User: On one target helix, a lone arginine sits where several binder side chains converge. These are the two chains I'm asking about.
Target, the DUF7673 domain-containing protein from Betaproteobacteria: MTENPNAGAAALPPAMQAPMVSSHPDPEVRAAFNRMYEERARREAERPKVDAEGREALGRLFKVAQSDTGQARRVAAFLLGCYNGERFPFDLTDFRGLDYGLFDDCLLVLRMDYQPRQEVHRYFDQGGLRFEQLAKDHGLTDVYKLRRELDDLRAGRGPG
Starting binder, a 63-residue minibinder: MLEEMLAQFRQQLEDIINDYRDDAEDDVDDEDAAAGRPARVERRLRFLGDEMFLFLYLYFMLS

The two are predicted to dock like this:
Amino acid sequence: MTENPNAGAAALPPAMQAPMVSSHPDPEVRAAFNRMYEERARREAERPKVDAEGREALGRLFKVAQSDTGQARRVAAFLLGCYNGERFPFDLTDFRGLDYGLFDDCLLVLRMDYQPRQEVHRYFDQGGLRFEQLAKDHGLTDVYKLRRELDDLRAGRGPG
Amino acid sequence: MLEEMLAQFRQQLEDIINDYRDDAEDDVDDEDAAAGRPARVERRLRFLGDEMFLFLYLYFMLS
């Protein structure tokens, strides 16, 4: 006899309840719903502070990215990753090259941008232009542009 | 409770759409700037849609 105690008399009831056409509320479904509801409520209550701190951190980071400090390019790469990570992939190990204060500011921006009300560049006047110019100033690689050039070459539409 | 949550999801959807529309109206961007915009908004919409679907699924499983 090798019956598993965890599979004892209750081994069938939960599974048999899940596929029923008409069912009583499952405690695990209720727990999942409560977790989702409570988690969402907590996030909404925290949002004004998260957004305020993230917006201020974003402004500080943008100033650093425009400076001629040795960390400016790494900060710019982070900001462009938030702006459009498919075009401007960000190497997470570049965080290791940031001073503590800059790293903490990046984390504040990430907390805000986790479920954003608007894209990061929308916090700046002419934000799209400013972020695009920032990428050009630092020579950040635009993967979409490279992919498009490769596709053109494969289709015989190359520069020539 | 259901109506309140649906109103929140609707507001989030409207925020995403308005943000995308306002961003797209910023015509000073060149071809490269425009190329990635649809993919970014699609990911935001998909995340919101997945969250709304899960909420509705769990809600109706309880009813």
Which arginine is it, and what surrounds it?

Advisor: It is the target's R40. In the model, the binder's M5 and F9 pack on it, Q8 and Q12 hydrogen-bond to it, and E51 forms a salt bridge with it. On one side lies a greasy patch, target V29, A32, F33 and M36, covered by the end of binder helix 2. On the other lie charged groups: target E119, R122, E132 and R148. Nothing here was measured in a lab: the structures are computed, and each effect is called from how a structure prediction model scores the interface.

User: Start with A33V, near the beginning of binder helix 2. Does it help, hurt or do nothing?

Advisor: It is predicted to hurt, badly, so the baseline stays. The binder's A33 packs on the target's E132. With V33 the model no longer places the binder with confidence. Probably the larger side chain has too little room.

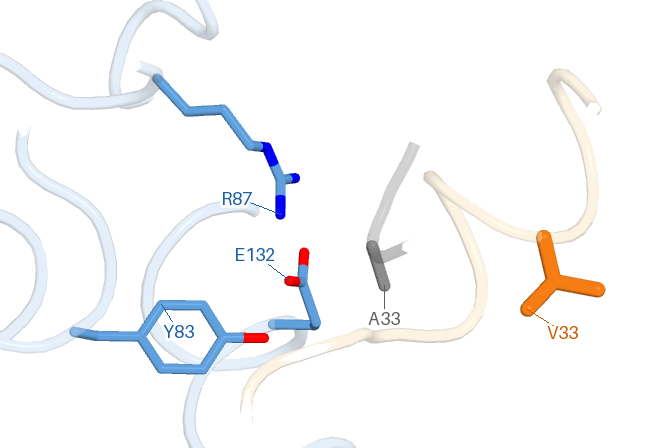
A33V, with the old side chain gray, the new one orange and target residues Y83, R87 and E132 blue; the variant is laid onto the earlier pose. The close-ups each come from a single predicted structure, whose polar contacts are dashed; the text follows the consensus of the predictions, so the two can differ.

User: How should D30L, E31F and D32E, made together where the loop meets helix 2, rank against the baseline?

Advisor: About level, by prediction, so the baseline is kept. L30, like D30, has no steady contact. F31 gives up E31's salt bridge with the target's R148 and hardly reaches it. E32 keeps D32's contacts, including its own salt bridge with R148. That remaining acid may be why the loss is tolerated.

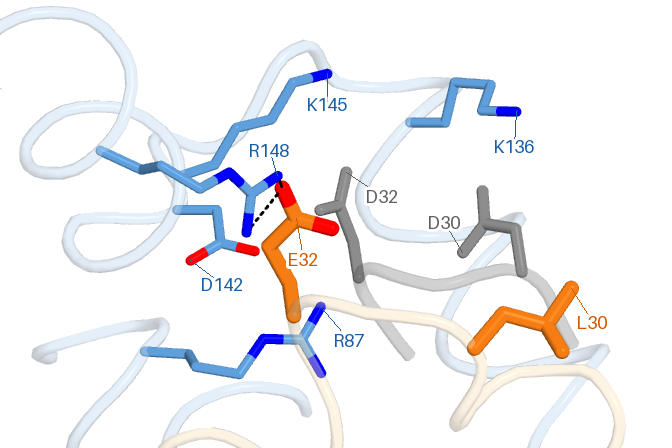
D30L and D32E near target residues R87, K136, D142, K145 and R148.

User: Suppose F9M, A39E and L62F were present together. Would this become a poorer binder?

Advisor: Yes, a much poorer one, as predicted, and the baseline is unchanged. F9 packs on the target's R40, L62 covers V29, R30 and F33, and A39 lies near E86. The model finds no trustworthy placement for the variant. An acid at 39 would face the target's acidic E86, a plausible problem, but the three substitutions can't be separated.

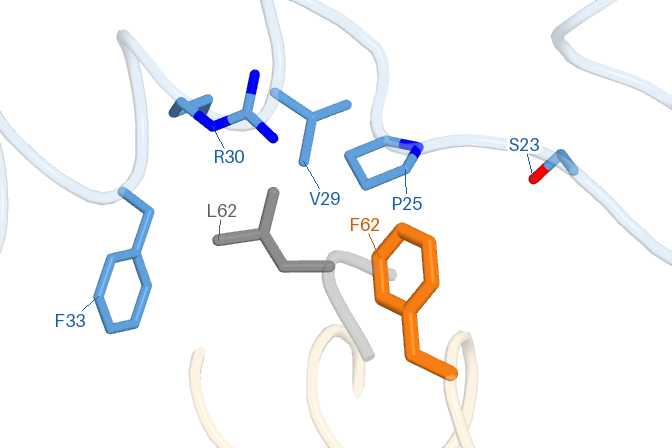
L62F, laid onto the earlier pose, beside target residues S23, P25, V29, R30 and F33.

User: Do Q12V, D29E and D32E, as one step, improve or worsen binding?

Advisor: They worsen it greatly in the prediction, so the baseline stands. Q12 hydrogen-bonds to the target's R40, and valine's nonpolar side chain cannot. D29 had no steady contact, and D32E was already part of a step that came out level. Suspicion therefore leans towards Q12V, though this step doesn't isolate it, and the variant's pose is too uncertain to read.

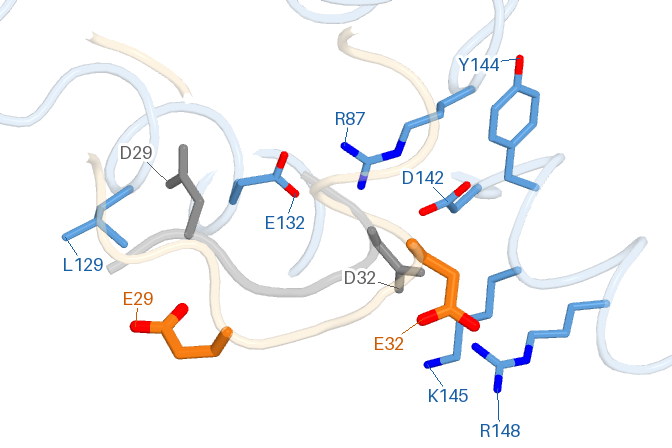
D29E and D32E near target residues R87, L129, E132, D142, Y144, K145 and R148.

User: Back to position 33, now with A33L. Would it bind more tightly or more loosely than the baseline?

Advisor: Far more loosely, the model predicts, and the baseline remains. A33 again gives up its small contact with the target's E132, and again no reliable pose emerges. Leucine is bulkier than alanine, as valine is, so crowding remains the likeliest reading.

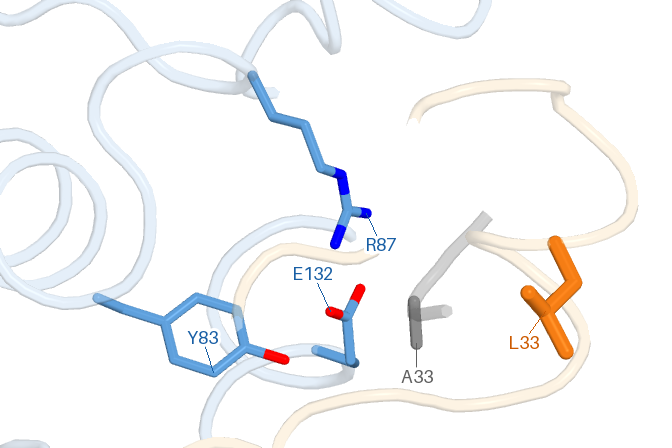
A33L, laid onto the earlier pose, near target residues Y83, R87 and E132.

User: Rate Q12E on helix 1: helpful, harmful or neutral?

Advisor: Neutral, by prediction; the baseline does not change. The hydrogen bond from Q12 to the target's R40 becomes a salt bridge from E12. The new acid also sits close to the target's E44, and the binder's F47 stops packing on Q115. The attraction to R40 may be offset by repulsion from E44.

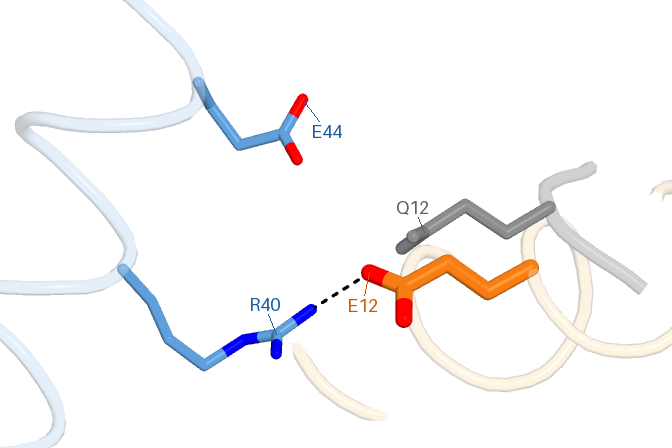
Q12E between target residues R40 and E44.

User: Where would M5W, G36Y and L62W rank as a set?

Advisor: Far below the baseline, which is kept, according to the prediction. M5 packs on the target's Y37 and R40, L62 packs on V29, R30 and F33, and G36 only just reaches N84 and Y144. All three substitutions add a large aromatic ring, and the model loses confidence in the pose. Too much bulk is a reasonable guess, but which ring matters is unknown.

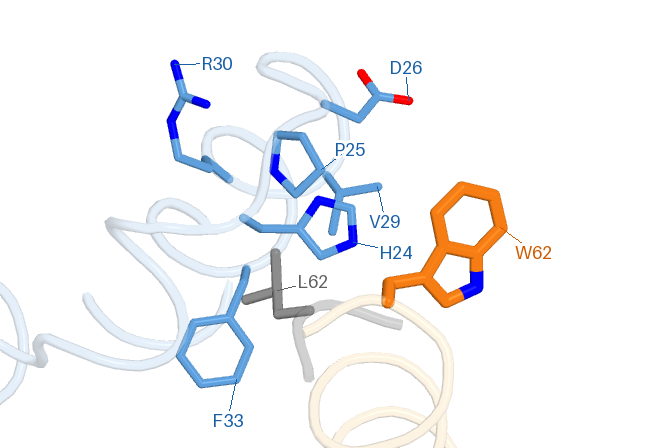
L62W near target residues H24, P25, D26, V29, R30 and F33.

User: Suppose D22N, F47Y and Y59N were all made. Would binding suffer?

Advisor: Yes, it is predicted to be plainly worse, so the baseline holds. D22 forms a salt bridge with the target's R122, F47 packs on Q115 and Y59 packs on F33. N22 has no charge to pair with R122, and N59 offers F33 a small polar group instead of a ring. Either could contribute, but no dependable pose shows which.

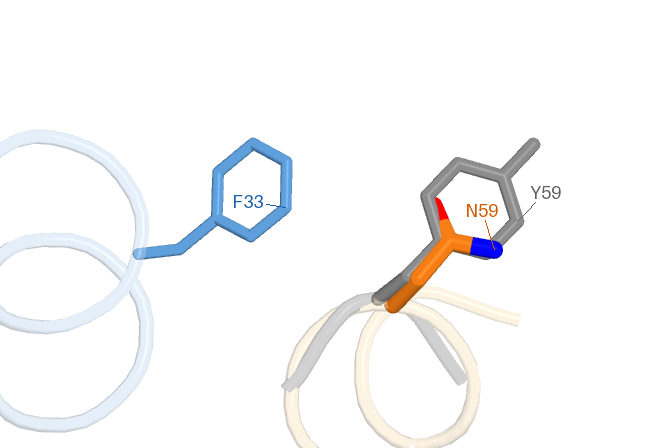
Y59N, laid onto the earlier pose, beside target residue F33.

User: Does N18R, on helix 1, improve or worsen binding?

Advisor: Neither, as far as the prediction shows, and the baseline stays. Neither N18 nor R18 has a steady target contact. Elsewhere, the binder's own R40 drops its salt bridge with the target's E119 and its hydrogen bond to the backbone of Y83. The contacts don't explain why that costs so little.

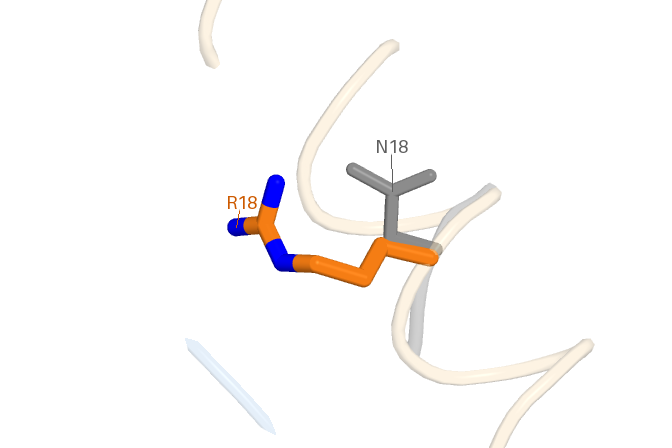
N18R, with no target residue close enough to be drawn.

User: That binder R40 is in helix 2. Would R40N there bind more tightly or more loosely?

Advisor: Much more tightly, by prediction, and N40 is carried forward in the new baseline. The binder's R40 hydrogen-bonded to the backbone of the target's C82 and Y83, packed on Y83 and N84, and paired with E119. N40 keeps both backbone hydrogen bonds and makes another to E119. A shorter polar side chain may simply fit better here. Other contacts shift both ways: E4 gains a hydrogen bond to the target's Y37, while D19 and D22 lose salt bridges with R122. They don't account for so large a gain.

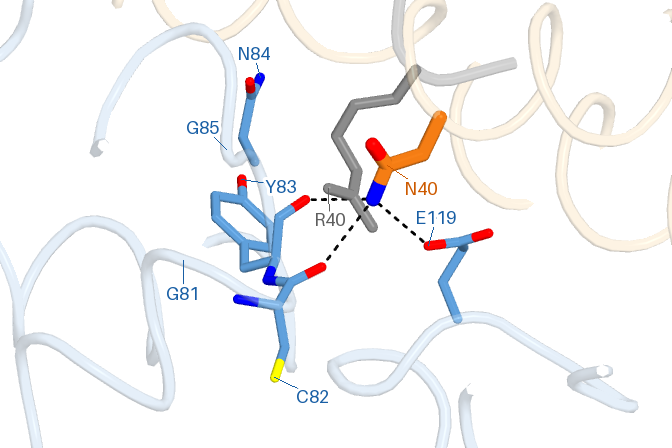
R40N near target residues G81, C82, Y83, N84, G85 and E119.

User: On that new baseline, does E4T help, hurt or do nothing?

Advisor: Nothing much, the model predicts, so E4 stays. T4 loses the hydrogen bond to the target's Y37 and makes no steady contact of its own, while the binder's R43 now packs on E86. The bond to Y37 seems dispensable.

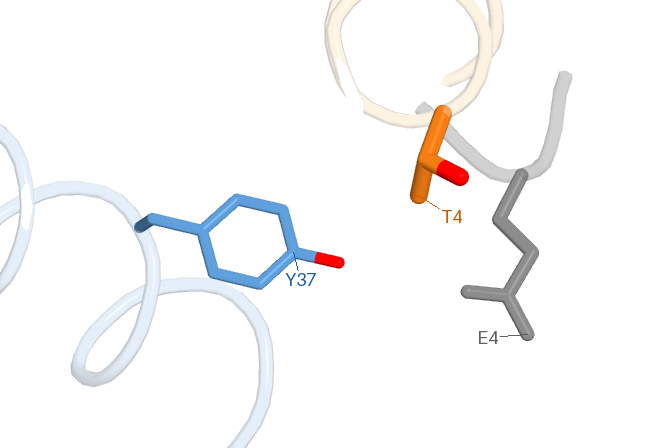
E4T beside target residue Y37.

User: How does E51L, in the middle of helix 2, rank?

Advisor: Far below the baseline, in the prediction, so E51 is retained. E51 packs on the target's M36 and R40 and forms a salt bridge with R40. Leucine has no charge to offer that arginine, which probably matters, since this substitution was made alone. The model settles on no clear pose.

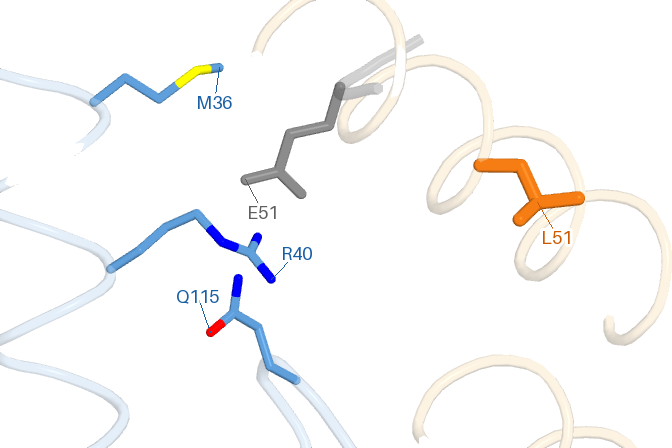
E51L, laid onto the earlier pose, near target residues M36, R40 and Q115.

User: Suppose E4D, F9M and D19S came together. A poorer binder?

Advisor: Yes, much poorer by prediction, and the baseline is untouched. E4 hydrogen-bonds to the target's Y37, F9 packs on R40, and D19 packs on Q118 and hydrogen-bonds to the backbone of E119. F9M has now been in two failing sets, which hints that the ring matters, but it has never been tried alone. The pose is again unreliable.

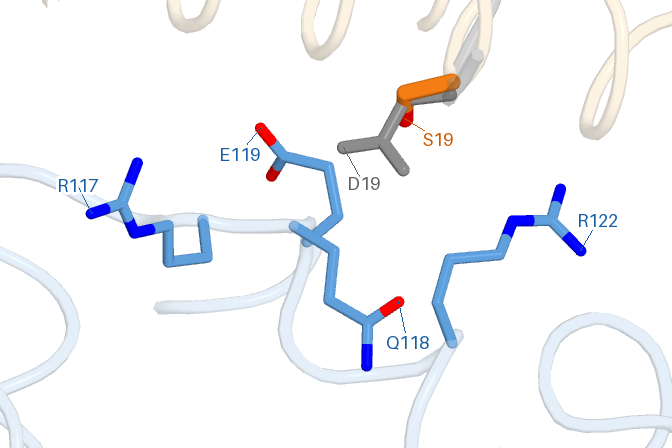
D19S, laid onto the earlier pose, near target residues R117, Q118, E119 and R122.

User: Would M5W, V41R and R44S improve or worsen binding?

Advisor: Worsen it severely, according to the model; the baseline stays. R44 forms a salt bridge with the target's E119 and packs on it and on P116. Serine can't supply that charge, a likely cost. M5, which packs on Y37 and R40, becomes tryptophan for a second time in a failing set, and V41 only grazes E119. The blame can't be divided.

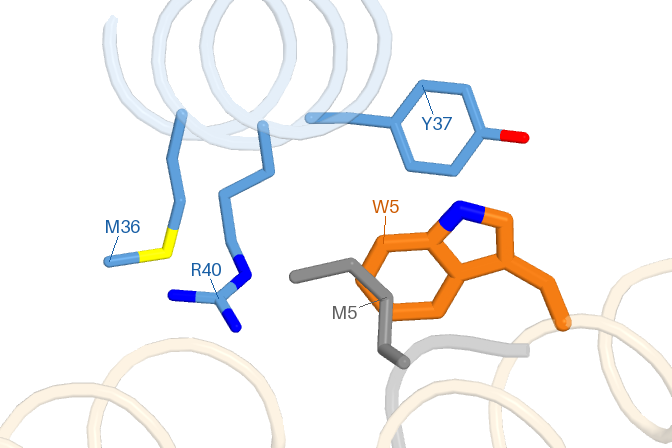
M5W, laid onto the earlier pose, near target residues M36, Y37 and R40.

User: And L54G, further along helix 2: tighter or looser?

Advisor: Looser, by a plain margin in the prediction, so L54 is kept. L54 packs on the target's M36, and G54 touches nothing steadily. Glycine has no side chain to cover that greasy residue, the probable reason. G36's backbone hydrogen bond to the target's N84 and N40's bond to the backbone of C82 also disappear.

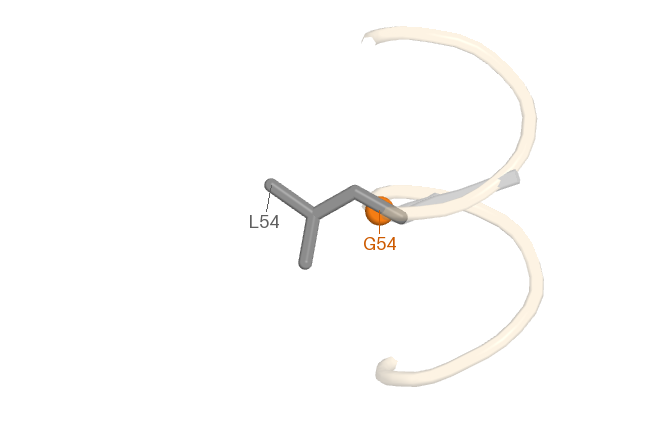
L54G, with the old binder laid onto the new pose and no target residue close enough to be drawn.

User: Rate Q11R, N18R and A34V, made in one step.

Advisor: Helpful, by prediction, and all three join the baseline. Q11 barely met the target's R117. R11 packs on it and forms a salt bridge with E44, despite the nearby positive charges of R47 and R117. R18 only brushes R117, and V34 has no steady contact. The new salt bridge is the likeliest source of the gain, but Q11R wasn't tested alone.

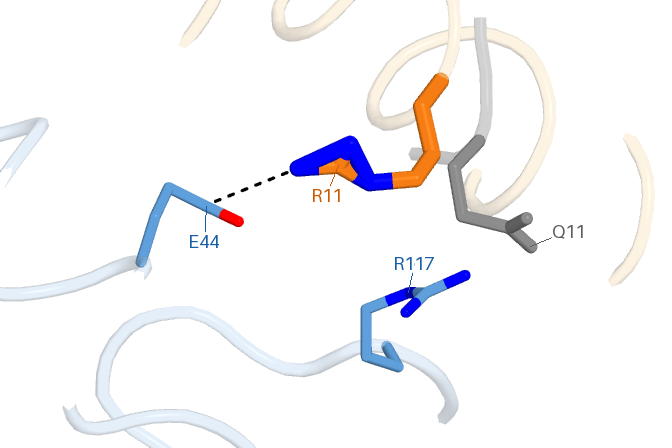
Q11R near target residues E44 and R117.

User: Against that baseline, where do Q8Y, D19S and F60N rank together?

Advisor: Far below it, the model predicts, so none is adopted. Y8 packs on the target's R40 and E44 and hydrogen-bonds to Q115, and S19 still hydrogen-bonds to E119. N60, like F60, touches nothing steadily. Yet the whole pose shifts: F9 no longer packs on R40, Q12 loses its hydrogen bond there, and D15 loses its salt bridge with R117. Those losses may outweigh the new contacts, though no single substitution can be blamed.

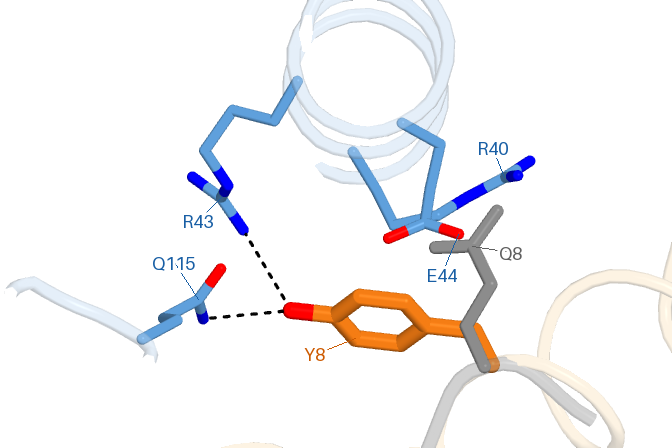
Q8Y near target residues R40, R43, E44 and Q115.

User: Which design comes out best overall?

Advisor: The one carrying Q11R, N18R, A34V and R40N, predicted to be far better than the starting binder.
Best design: MLEEMLAQFRRQLEDIIRDYRDDAEDDVDDEDAVAGRPANVERRLRFLGDEMFLFLYLYFMLS

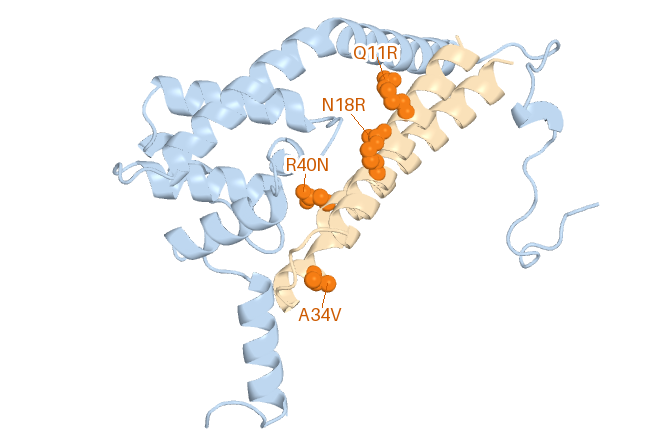
The whole complex, target pale blue and binder pale orange, with the changed side chains R11, R18, V34 and N40 as orange spheres.

User: So what does this target want from a binder?

Advisor: The predictions favor polar or acidic side chains around the target's R40. E51 should keep its acid, since leucine there fails alone, while position 12 accepts glutamine or glutamate. Binder position 40 favors asparagine, which reaches the C82 and Y83 backbone and E119. An arginine at 11 is promising for its salt bridge with E44, and R44 is worth keeping for E119, though both were changed only alongside others.

Over V29, F33 and M36, keep the greasy side chains of L54, F55, L58, Y59 and L62. Removing L54's side chain costs binding by itself; the evidence at 59 and 62 comes only from mixed sets. Keep position 33 small, because valine and leucine each fail there alone. Positions 4 and 18 look forgiving: E4T and N18R each came out level alone.

Avoid extra bulk at 33, lost charge at 51 and a bare glycine at 54. Be wary of replacing M5, F9 or D19, whose substitutions appeared only in failing sets and still need testing one at a time.